Q: The target is a bacterial 4-vinyl reductase (4VR) domain-containing protein: MAQFQAYSQQVMVNGQTVLSVINGMGAFKETAGKILQRHGLPTPQPTAWYPQQAWLNAFREIAETIGARTLTQIGASIPRSAKFPPGINNVEKALESIDVAYHLNHRGGEIGHYSFVKSGPTQAAMTCRNPYPCEFDRGLIEAVANQFKCAGSVVRVQHDSTKPCRAKQGDSCTYVISW

The starting antibody Fv is: VH: QVQLVQSGAEVKKPGSSVKVSCKASGGNINDFVISWVRQAPGQGLEWMGWIIPINGVTNYAQKFQGRVIITADESSNTAYMELNSLKSEDTAVYYCAKSLPLDEGKIIWGVGLEFDIWGQGTMVTVSS VL: DIVLTQTPLSLPVSLGDQASISCRSSQSVVDSDGDSYLHWYLQKPGQSPKLLIYKVSNRASGVPDRFSGSGSGTDFTLKISRVEAEDLGVYFCSQLLSINRLTFGAGTKLELK

Modelled complex:
């Protein structure tokens, strides 16, 4: 299973997800807009649904243009475009909620998972099995954790190189998280 | 137009189990959050739990944790609620209900549980 | 534990009266934008509940404008400006509390005097 390949051609993603990624691009917004247009997504509407594969094709071209560090920054921008529901008030609950959010913003078939496993009071692993790029997910995880951390604590997110990696023909990536 | 149609009334003995079905039409169940809510005769509404059918993730009210199993089957477009170790106080009408949590202009990060479509209800009577 | 308290439990009215139903939460529970996920339902005899108001003040599709919701924090109100016969039944509030969990109030029966 390759990065940027939808699990099923019937999978849809909402326009707000596309826009949130694009809005995280700063100076590259215009370039991203042209790439979206080439892939059949010229003006995403927040409440409309689009083929995930078209979005993944556009995202792949964007990613090839802007590089890994910018992908991390785009992932980190996603929580700013989110309304977190009542009761998410600490890092553990926020990280557990990522998979729920992932499923609520996609539909039409199998889409993979964000699997959270706590390993200590302030430590966990997140295994990301989905078609999105590794550095985007690292940025997402880091930003969600930072938003809900206690003052003075330090969030660390590290890609676990001892586990499969989506950029190296694996089906998933694993991130070790402390906070 | 989405509709939820539930299985028929059941009479059960204490200690047994019941499994109530909730079939969706006019939409794909994988696009919904399905909740189960019960109402004892003459009483109020009691939320039991929900499922996100696409990935099987469930959330149960603490009172029912360990006794309730909520599942979904994509091929039949149907959700199920199974309640085990039945007691007479489980006599109630059991409803399934749907929510669709797409939030305006923001990434959806949870469920809102505004139940816009309800099944017709299934009476479960537990008596010896 | 967070509790929703509805008052009154029974509200006798004459047709044409204004009616006001209260739902109080033991704690304020809001999303990251400060919004409460407090909803109102009407259950008529022998029927399933029907959604009237979602997120405090938004009328569901097809709900007449004589229904309005208001409130914030811990105190929420449903008002009916002029009660009609079709409005009789039991009104429930619900609130999303924590980690995608929910509770209902005990209900308020709107009935003729």
């Amino acid at each position: 299973m390759a990065q940027f390949q939808a699990y099923s051609q019937q999978v849809m993603v909402n326009g707000q997800t596309v826009l949130s990624v694009i809005n995280g691009m700063g100076a590259f917004k215009e370039t991203a807009g042209k790439i979206l247009q080439r892939h059949g997504l010229p003006t995403p509407q927040p409440t409309a649904w689009y083929p995930q594969q078209a979005w993944l094709n556009a995202f792949r071209e964007i990613a090839e243009t802007i590089g890994a560090r910018t992908l991390t920054q785009i992932g980190a921008s996603i929580p700013r475009s989110a309304k977190f529901p009542p009761g998410i008030n600490n890092v553990e609950k926020a990280l557990e909620s990522i998979d729920v959010a992932y499923h609520l913003n996609h539909r039409g078939g199998e889409i993979g998972h964000y699997s959270f496993v706590k390993s200590g009071p302030t430590q966990a692993a997140m295994t990301c099995r989905n078609p999105y790029p590794c550095e985007f997910d690292r940025g997402l995880i880091e930003a969600v954790a930072n938003q809900f951390k206690c003052a003075g604590s330090v969030v660390r997110v590290q890609h676990d190189s001892t586990k499969p990696c989506r950029a190296k023909q694996g089906d998933s990536c694993t991130y070790v998280i402390s906070w | 137009q989405v509709q939820l149609v539930q299985s028929g009334a059941e009479v059960k003995k204490p200690g047994s189990s019941v499994k109530v079905s909730c079939k969706a039409s006019g939409g794909n169940i994988n696009d919904f959050v399905i909740s189960w809510v019960r109402q004892a005769p003459g009483q109020g509404l009691e939320w039991m739990g929900w499922i996100i059918p696409i990935n099987g993730v469930t959330n149960y009210a603490q009172k029912f944790q360990g006794r309730v199993i909520i599942t979904a089957d994509e091929s039949s477009n149907t959700a199920y609620m199974e309640l085990n170790s039945l007691k007479s106080e489980d006599t109630a009408v059991y409803y399934c209900a749907k929510s669709l949590p797409l939030d305006e202009g923001k990434i959806i990060w949870g469920v809102g549980l505004e139940f816009d479509i309800w099944g017709q209800g299934t009476m479960v009577t537990v008596s010896s | 534990d967070i509790v929703l308290t509805q008052t009154p439990l029974s509200l006798p009215v004459s047709l044409g009266d204004q009616a006001s139903i209260s739902c109080r939460s033991s704690q304020s529970v809001v999303d990251s934008d400060g919004d409460s996920y407090l909803h109102w339902y009407l259950q008529k005899p022998g029927q399933s509940p029907k959604l009237l108001i979602y997120k405090v003040s938004n009328r569901a599709s097809g709900v007449p404008d004589r229904f309005s919701g208001s409130g914030s924090g811990t105190d929420f109100t449903l008002k009916i400006s002029r009660v009609e016969a079709e409005d009789l039944g039991v009104y429930f509030c619900s609130q999303l509390l924590s980690i995608n969990r929910l509770t209902f109030g005990a209900g308020t029966k709107l009935e003729l005097k």

A: Every structure and binding outcome here is computed rather than measured.

Q: With each chain numbered sequentially, heavy-chain (HC) Gly110 in CDR-H3 only grazes target Pro85 and Leu104. Should Gly110→Phe go into affinity maturation?

A: Yes, it is predicted to boost binding and becomes the parent sequence. The ring lies against target Lys83, Phe84, Pro85 and Pro86, probably covering a loop surface that glycine leaves bare.

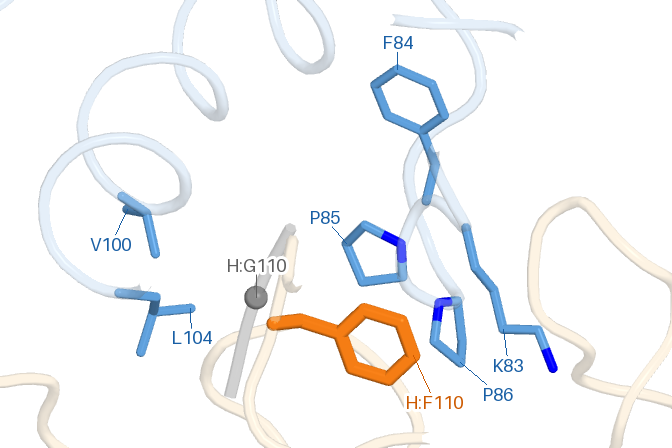
HC Gly110→Phe by target Lys83 to Pro86, with the old side chain gray, the new one orange and target residues blue. Each close-up shows one of several predicted models, with close polar atoms joined by dashes; the text goes by what most predictions agree on, which may be fewer bonds.

Q: HC Val57 in CDR-H2 touches target His103, and HC Phe110 covers that loop. True or false: Val57→Leu with Phe110→Trp binds less tightly than the parent sequence.

A: True, predicted binding is far weaker. Leu57 keeps its contact and Trp110 hydrogen-bonds to the target's Lys83 backbone, but light-chain (LC) Val29 and Leu96 lose target Pro86. The larger ring may crowd the loop, though either mutation could be responsible.

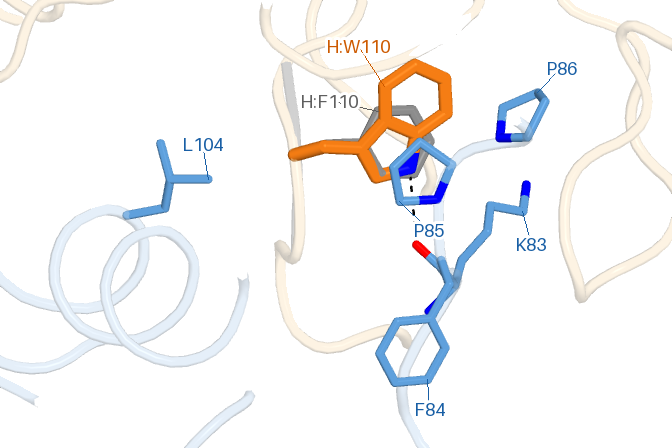
HC Phe110→Trp by target Lys83 to Pro86 and Leu104.

Q: HC Asp103 in CDR-H3 forms a salt bridge with target Lys83. How does Asp103→Leu compare in affinity?

A: It closely matches the parent sequence in the predictions and is not kept. Leucine trades the bridge for contact with target Gln16 and Thr47. Other nearby carboxylates may make this bridge dispensable.

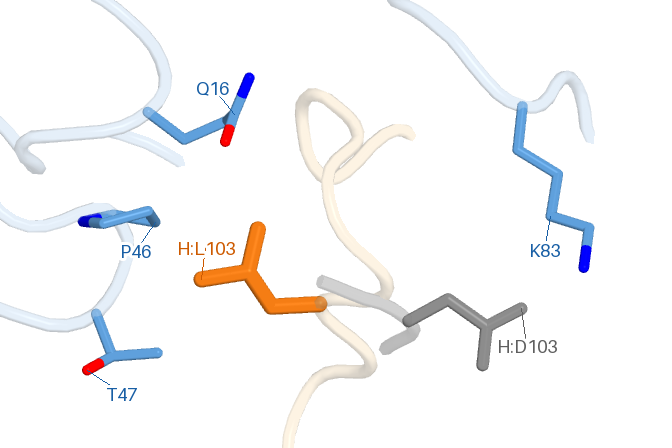
HC Asp103→Leu by target Gln16, Thr47 and Lys83.

Q: LC Asp31 in CDR-L1 also pairs with target Lys83 and touches Pro86. If built, would Asp31→Asn beat the parent sequence?

A: Probably not; it is predicted to fall far short. The variant has no reliable modelled pose, so its contacts are unknown. Asparagine keeps the size but removes the charge, suggesting that this carboxylate matters.

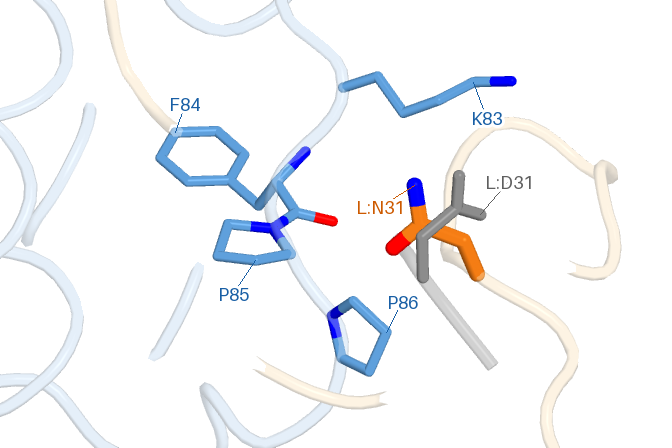
LC Asp31→Asn, overlaid on the earlier pose, by target Lys83 to Pro86.

Q: HC Trp109 in CDR-H3 sits among target Ala82, Phe84, Pro85, Ile98, Ala101 and Val144, and hydrogen-bonds to Ser97. LC Leu96 in CDR-L3 touches target Pro86. Should Trp109→Ile with Leu96→Asn advance?

A: No, the pair is predicted to undermine binding severely, and its pose is uncertain. Isoleucine would likely underfill the pocket and cannot make the hydrogen bond, while asparagine puts a polar group against proline. Their effects cannot be separated.

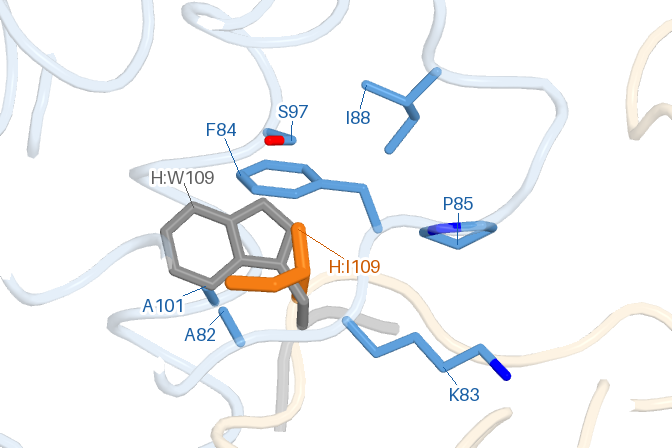
HC Trp109→Ile by target Phe84, Ser97 and Ala101.

Q: HC Glu104 in CDR-H3 has no stable contact, and LC Tyr37 in CDR-L1 brushes target Lys83 and Pro86. True or false: Glu104→Asp with Tyr37→Trp binds less tightly.

A: False; it is predicted to bind more tightly and becomes the parent sequence. Asp104 forms a salt bridge with target Lys83, and Trp37 rests on Pro86. Charge pairing, a broad ring against proline, or both could explain the gain.

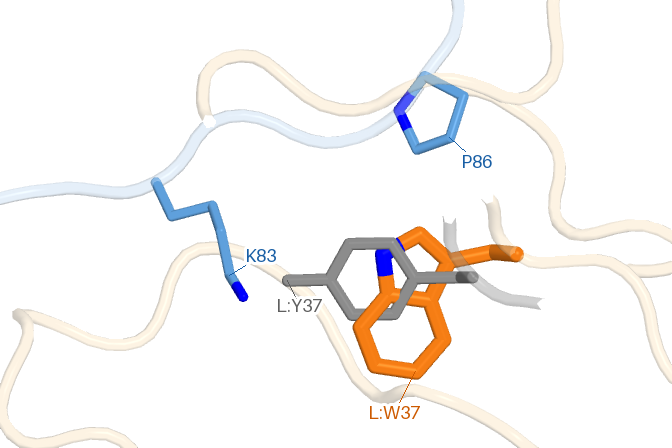
LC Tyr37→Trp by target Lys83 and Pro86.

Q: HC Ile52 in CDR-H2 rests against target Leu104. How does Ile52→Tyr compare?

A: It outperforms the parent sequence in the predictions and replaces it. Yet tyrosine only skims target Trp49 and Leu104, and HC Trp109 loses target Pro85, so the contacts do not explain the gain.

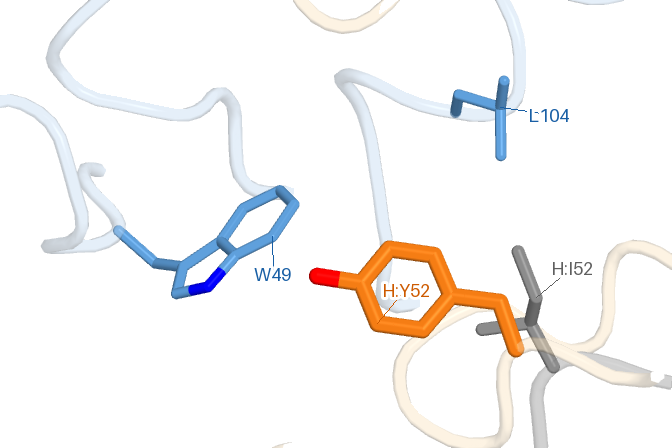
HC Ile52→Tyr by target Trp49 and Leu104.

Q: HC Ile107 in CDR-H3 touches target Gln16, Ser20, Ile78 and Ser81, with a backbone hydrogen bond to Ser81. LC Asp35 in CDR-L1 pairs with target Lys83. Would Ile107→Thr with Asp35→Ser beat the parent sequence?

A: Probably not; computed binding is far weaker. Thr107 hydrogen-bonds to target Ser20 but loses the packing and backbone bond, and Ser35 has no lasting contact. One new hydrogen bond apparently cannot repay the combined losses.

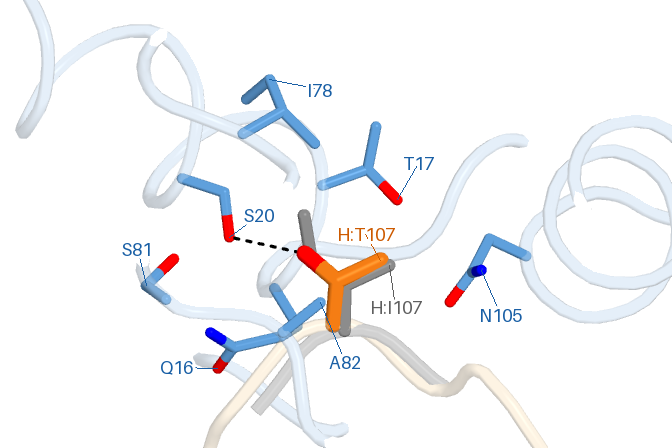
HC Ile107→Thr by target Gln16, Ser20, Ile78 and Ser81.

Q: HC Gly105 in CDR-H3 grazes target Gln16, and LC Asp33 in CDR-L1 lies against target Lys83. Should Gly105→Lys with Asp33→Glu advance?

A: Yes, the pair is predicted to boost binding and becomes the parent sequence. Both positions keep much the same contacts, while HC Asp104 gains target Thr47 and HC Ile107 gains Thr17. CDR-H3 may settle differently, but neither mutation can be credited alone.

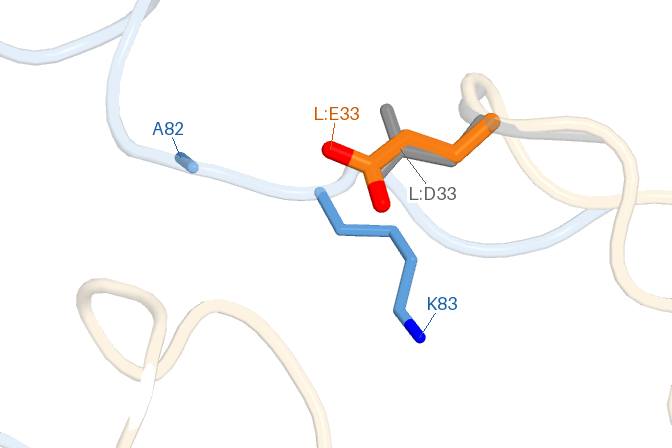
LC Asp33→Glu by target Ala82 and Lys83.

Q: LC Ile99 in CDR-L3 has no persistent contact. True or false: Ile99→Val binds less tightly.

A: False; predicted binding is roughly equal, and the parent sequence stays. Valine just reaches target Pro85 and Val100, so trimming this peripheral side chain probably costs little.

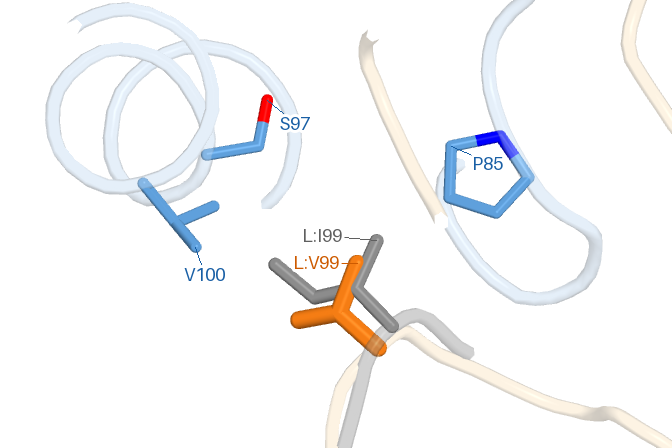
LC Ile99→Val by target Pro85 and Val100.

Q: HC Ile107 now touches target Thr17, Ser20, Ile78 and Ser81, and HC Phe110 covers target Lys83 to Pro85. How does Ile107→Leu with Phe110→Tyr compare?

A: It falls short of the parent sequence in predicted affinity. Tyr110 keeps the ring's contacts and Leu107 keeps the backbone bond, but both Leu107 and HC Trp109 lose target Ile78. Isoleucine's branching may fit better, although tyrosine's hydroxyl could also carry a cost.

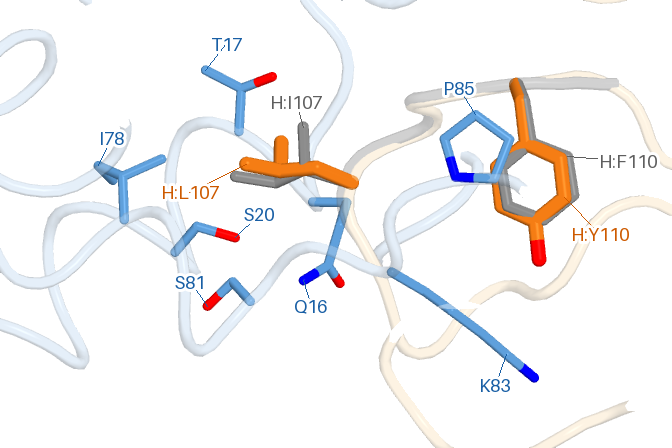
HC Ile107→Leu and Phe110→Tyr by target Ile78, Ser81, Lys83 and Pro85.

Q: LC Asp31 still pairs with target Lys83 and now touches Pro85. Would Asp31→Val beat the parent sequence?

A: Probably not; it is predicted to fall far short. Valine makes no stable contact, and LC Ser32 loses its backbone pairing with target Phe84. LC Glu33 gains a salt bridge to target Lys83 without rescuing the variant. Together with the asparagine result, this suggests that the charge is needed at position 31 itself.

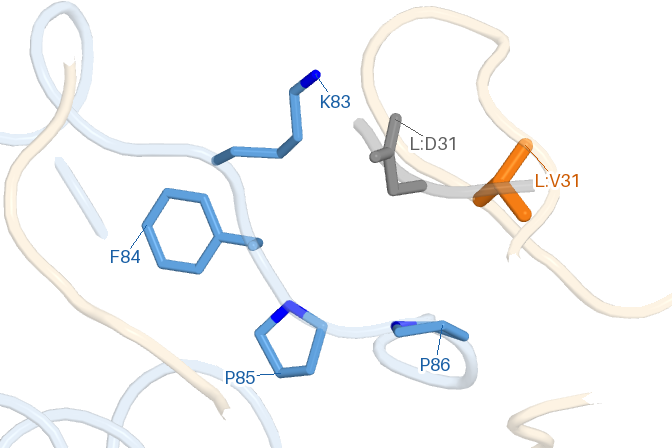
LC Asp31→Val by target Lys83 to Pro86.

Q: HC Ile54 in CDR-H2 touches target Trp49 and Arg107, and LC Ser32 in CDR-L1 hydrogen-bonds to the target's Phe84 backbone. Should Ile54→Lys with Ser32→Arg advance?

A: No, predicted binding drops sharply. Lys54 puts a positive charge beside target Arg107, while Arg32 abandons Phe84 for target Gln147 and Phe148. Repulsion and lost backbone bonds are both plausible causes.

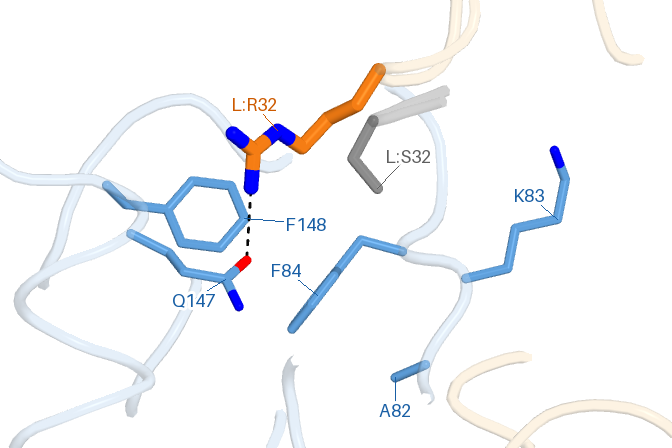
LC Ser32→Arg by target Phe84, Gln147 and Phe148.

Q: LC Leu97 in CDR-L3 brushes target Pro86. True or false: Leu97→Phe binds less tightly.

A: False; computed binding is about equal, and the mutation is not kept. The ring also only brushes the proline, so its extra bulk seems to go unused.

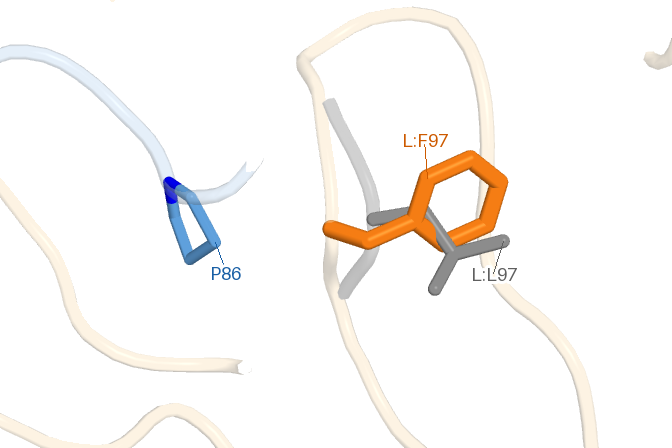
LC Leu97→Phe by target Pro86.

Q: HC Ile108 in CDR-H3 lies against target Leu104, and its backbone hydrogen-bonds to Asn105. How does Ile108→Lys compare when combined with HC Ile54→Phe, at the position touching target Trp49 and Arg107?

A: It falls far below the parent sequence in the predictions. Lys108 keeps both contacts, while Phe54 exchanges target Trp49 for Gly108. A charge beside leucine may be costly, or the ring may fit poorly; the contacts do not settle it.

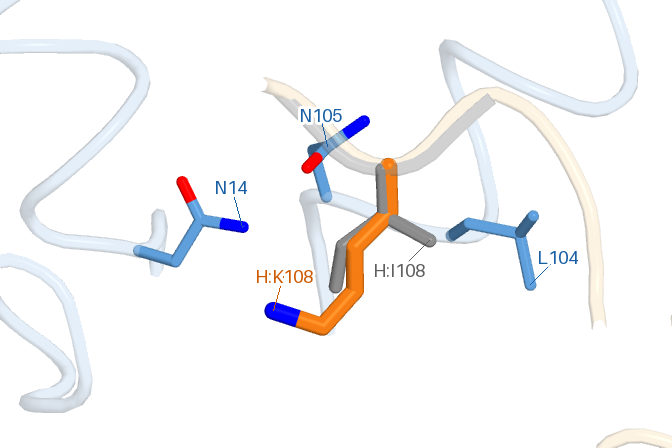
HC Ile108→Lys by target Asn14, Leu104 and Asn105.

Q: HC Val57 touches target His103 and Leu104, and LC Leu96 rests on target Pro86. Would Val57→Asn with Leu96→Ile beat the parent sequence?

A: Probably not; predicted binding is far weaker. Asn57 only grazes target His103, Ile96 only grazes Pro86, and HC Trp50 loses target Leu104. Looser nonpolar packing at either site could be responsible.

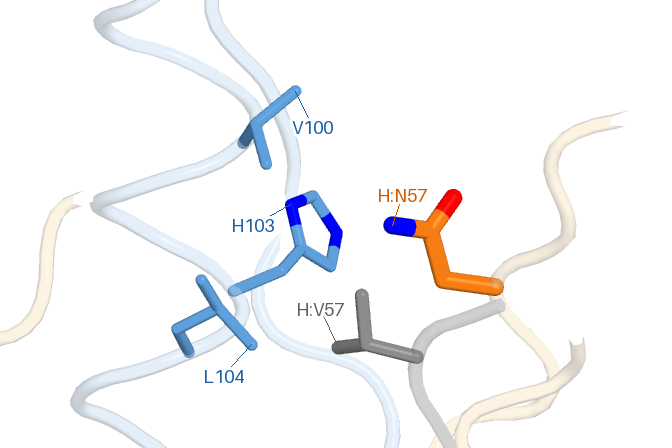
HC Val57→Asn by target Val100, His103 and Leu104.

Q: Which design is best overall?

A: It carries HC Ile52→Tyr, Glu104→Asp, Gly105→Lys and Gly110→Phe, plus LC Asp33→Glu and Tyr37→Trp. It is predicted to bind far better than the start, with a confidently modelled interface: VH: QVQLVQSGAEVKKPGSSVKVSCKASGGNINDFVISWVRQAPGQGLEWMGWIYPINGVTNYAQKFQGRVIITADESSNTAYMELNSLKSEDTAVYYCAKSLPLDDKKIIWFVGLEFDIWGQGTMVTVSS VL: DIVLTQTPLSLPVSLGDQASISCRSSQSVVDSEGDSWLHWYLQKPGQSPKLLIYKVSNRASGVPDRFSGSGSGTDFTLKISRVEAEDLGVYFCSQLLSINRLTFGAGTKLELK

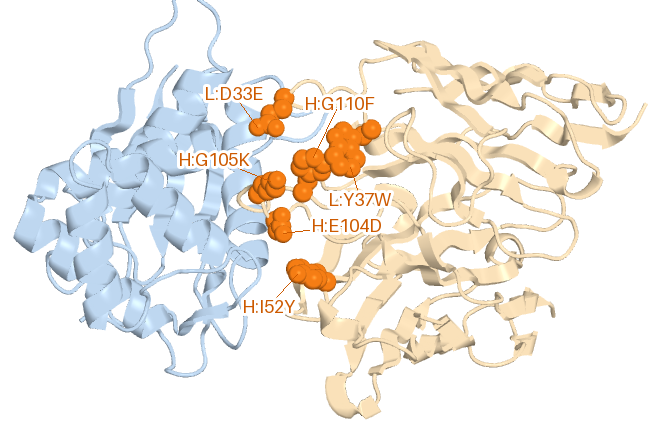
The final complex, with the target pale blue, the binder pale orange and side chains that differ from the start as orange spheres.

Q: What does this target want from a binder?

A: The predictions favor close engagement of its Lys83 to Pro86 loop. The clearest evidence supports aspartate at LC 31, paired with target Lys83, and phenylalanine at HC 110, covering the loop. LC Asp35 adds a salt bridge, small LC Ser32 bonds to the backbone, and LC Trp37 and Leu96 meet target Pro86.

They also favor keeping large, aromatic HC Trp109 in its pocket, branched HC Ile107 against target Ile78, and nonpolar HC Ile108, Val57 and Ile54 around target Leu104 and Trp49, although these preferences rest on paired mutations. HC Tyr52 helps for unclear reasons, while HC 103 and LC 97 and 99 tolerate the changes tried.

Above all, the predictions argue against neutralizing LC Asp31. More tentatively, they disfavor positive charge beside target Arg107, polar replacements at nonpolar contacts, anything larger than phenylalanine at HC 110, and extra bulk at LC 32.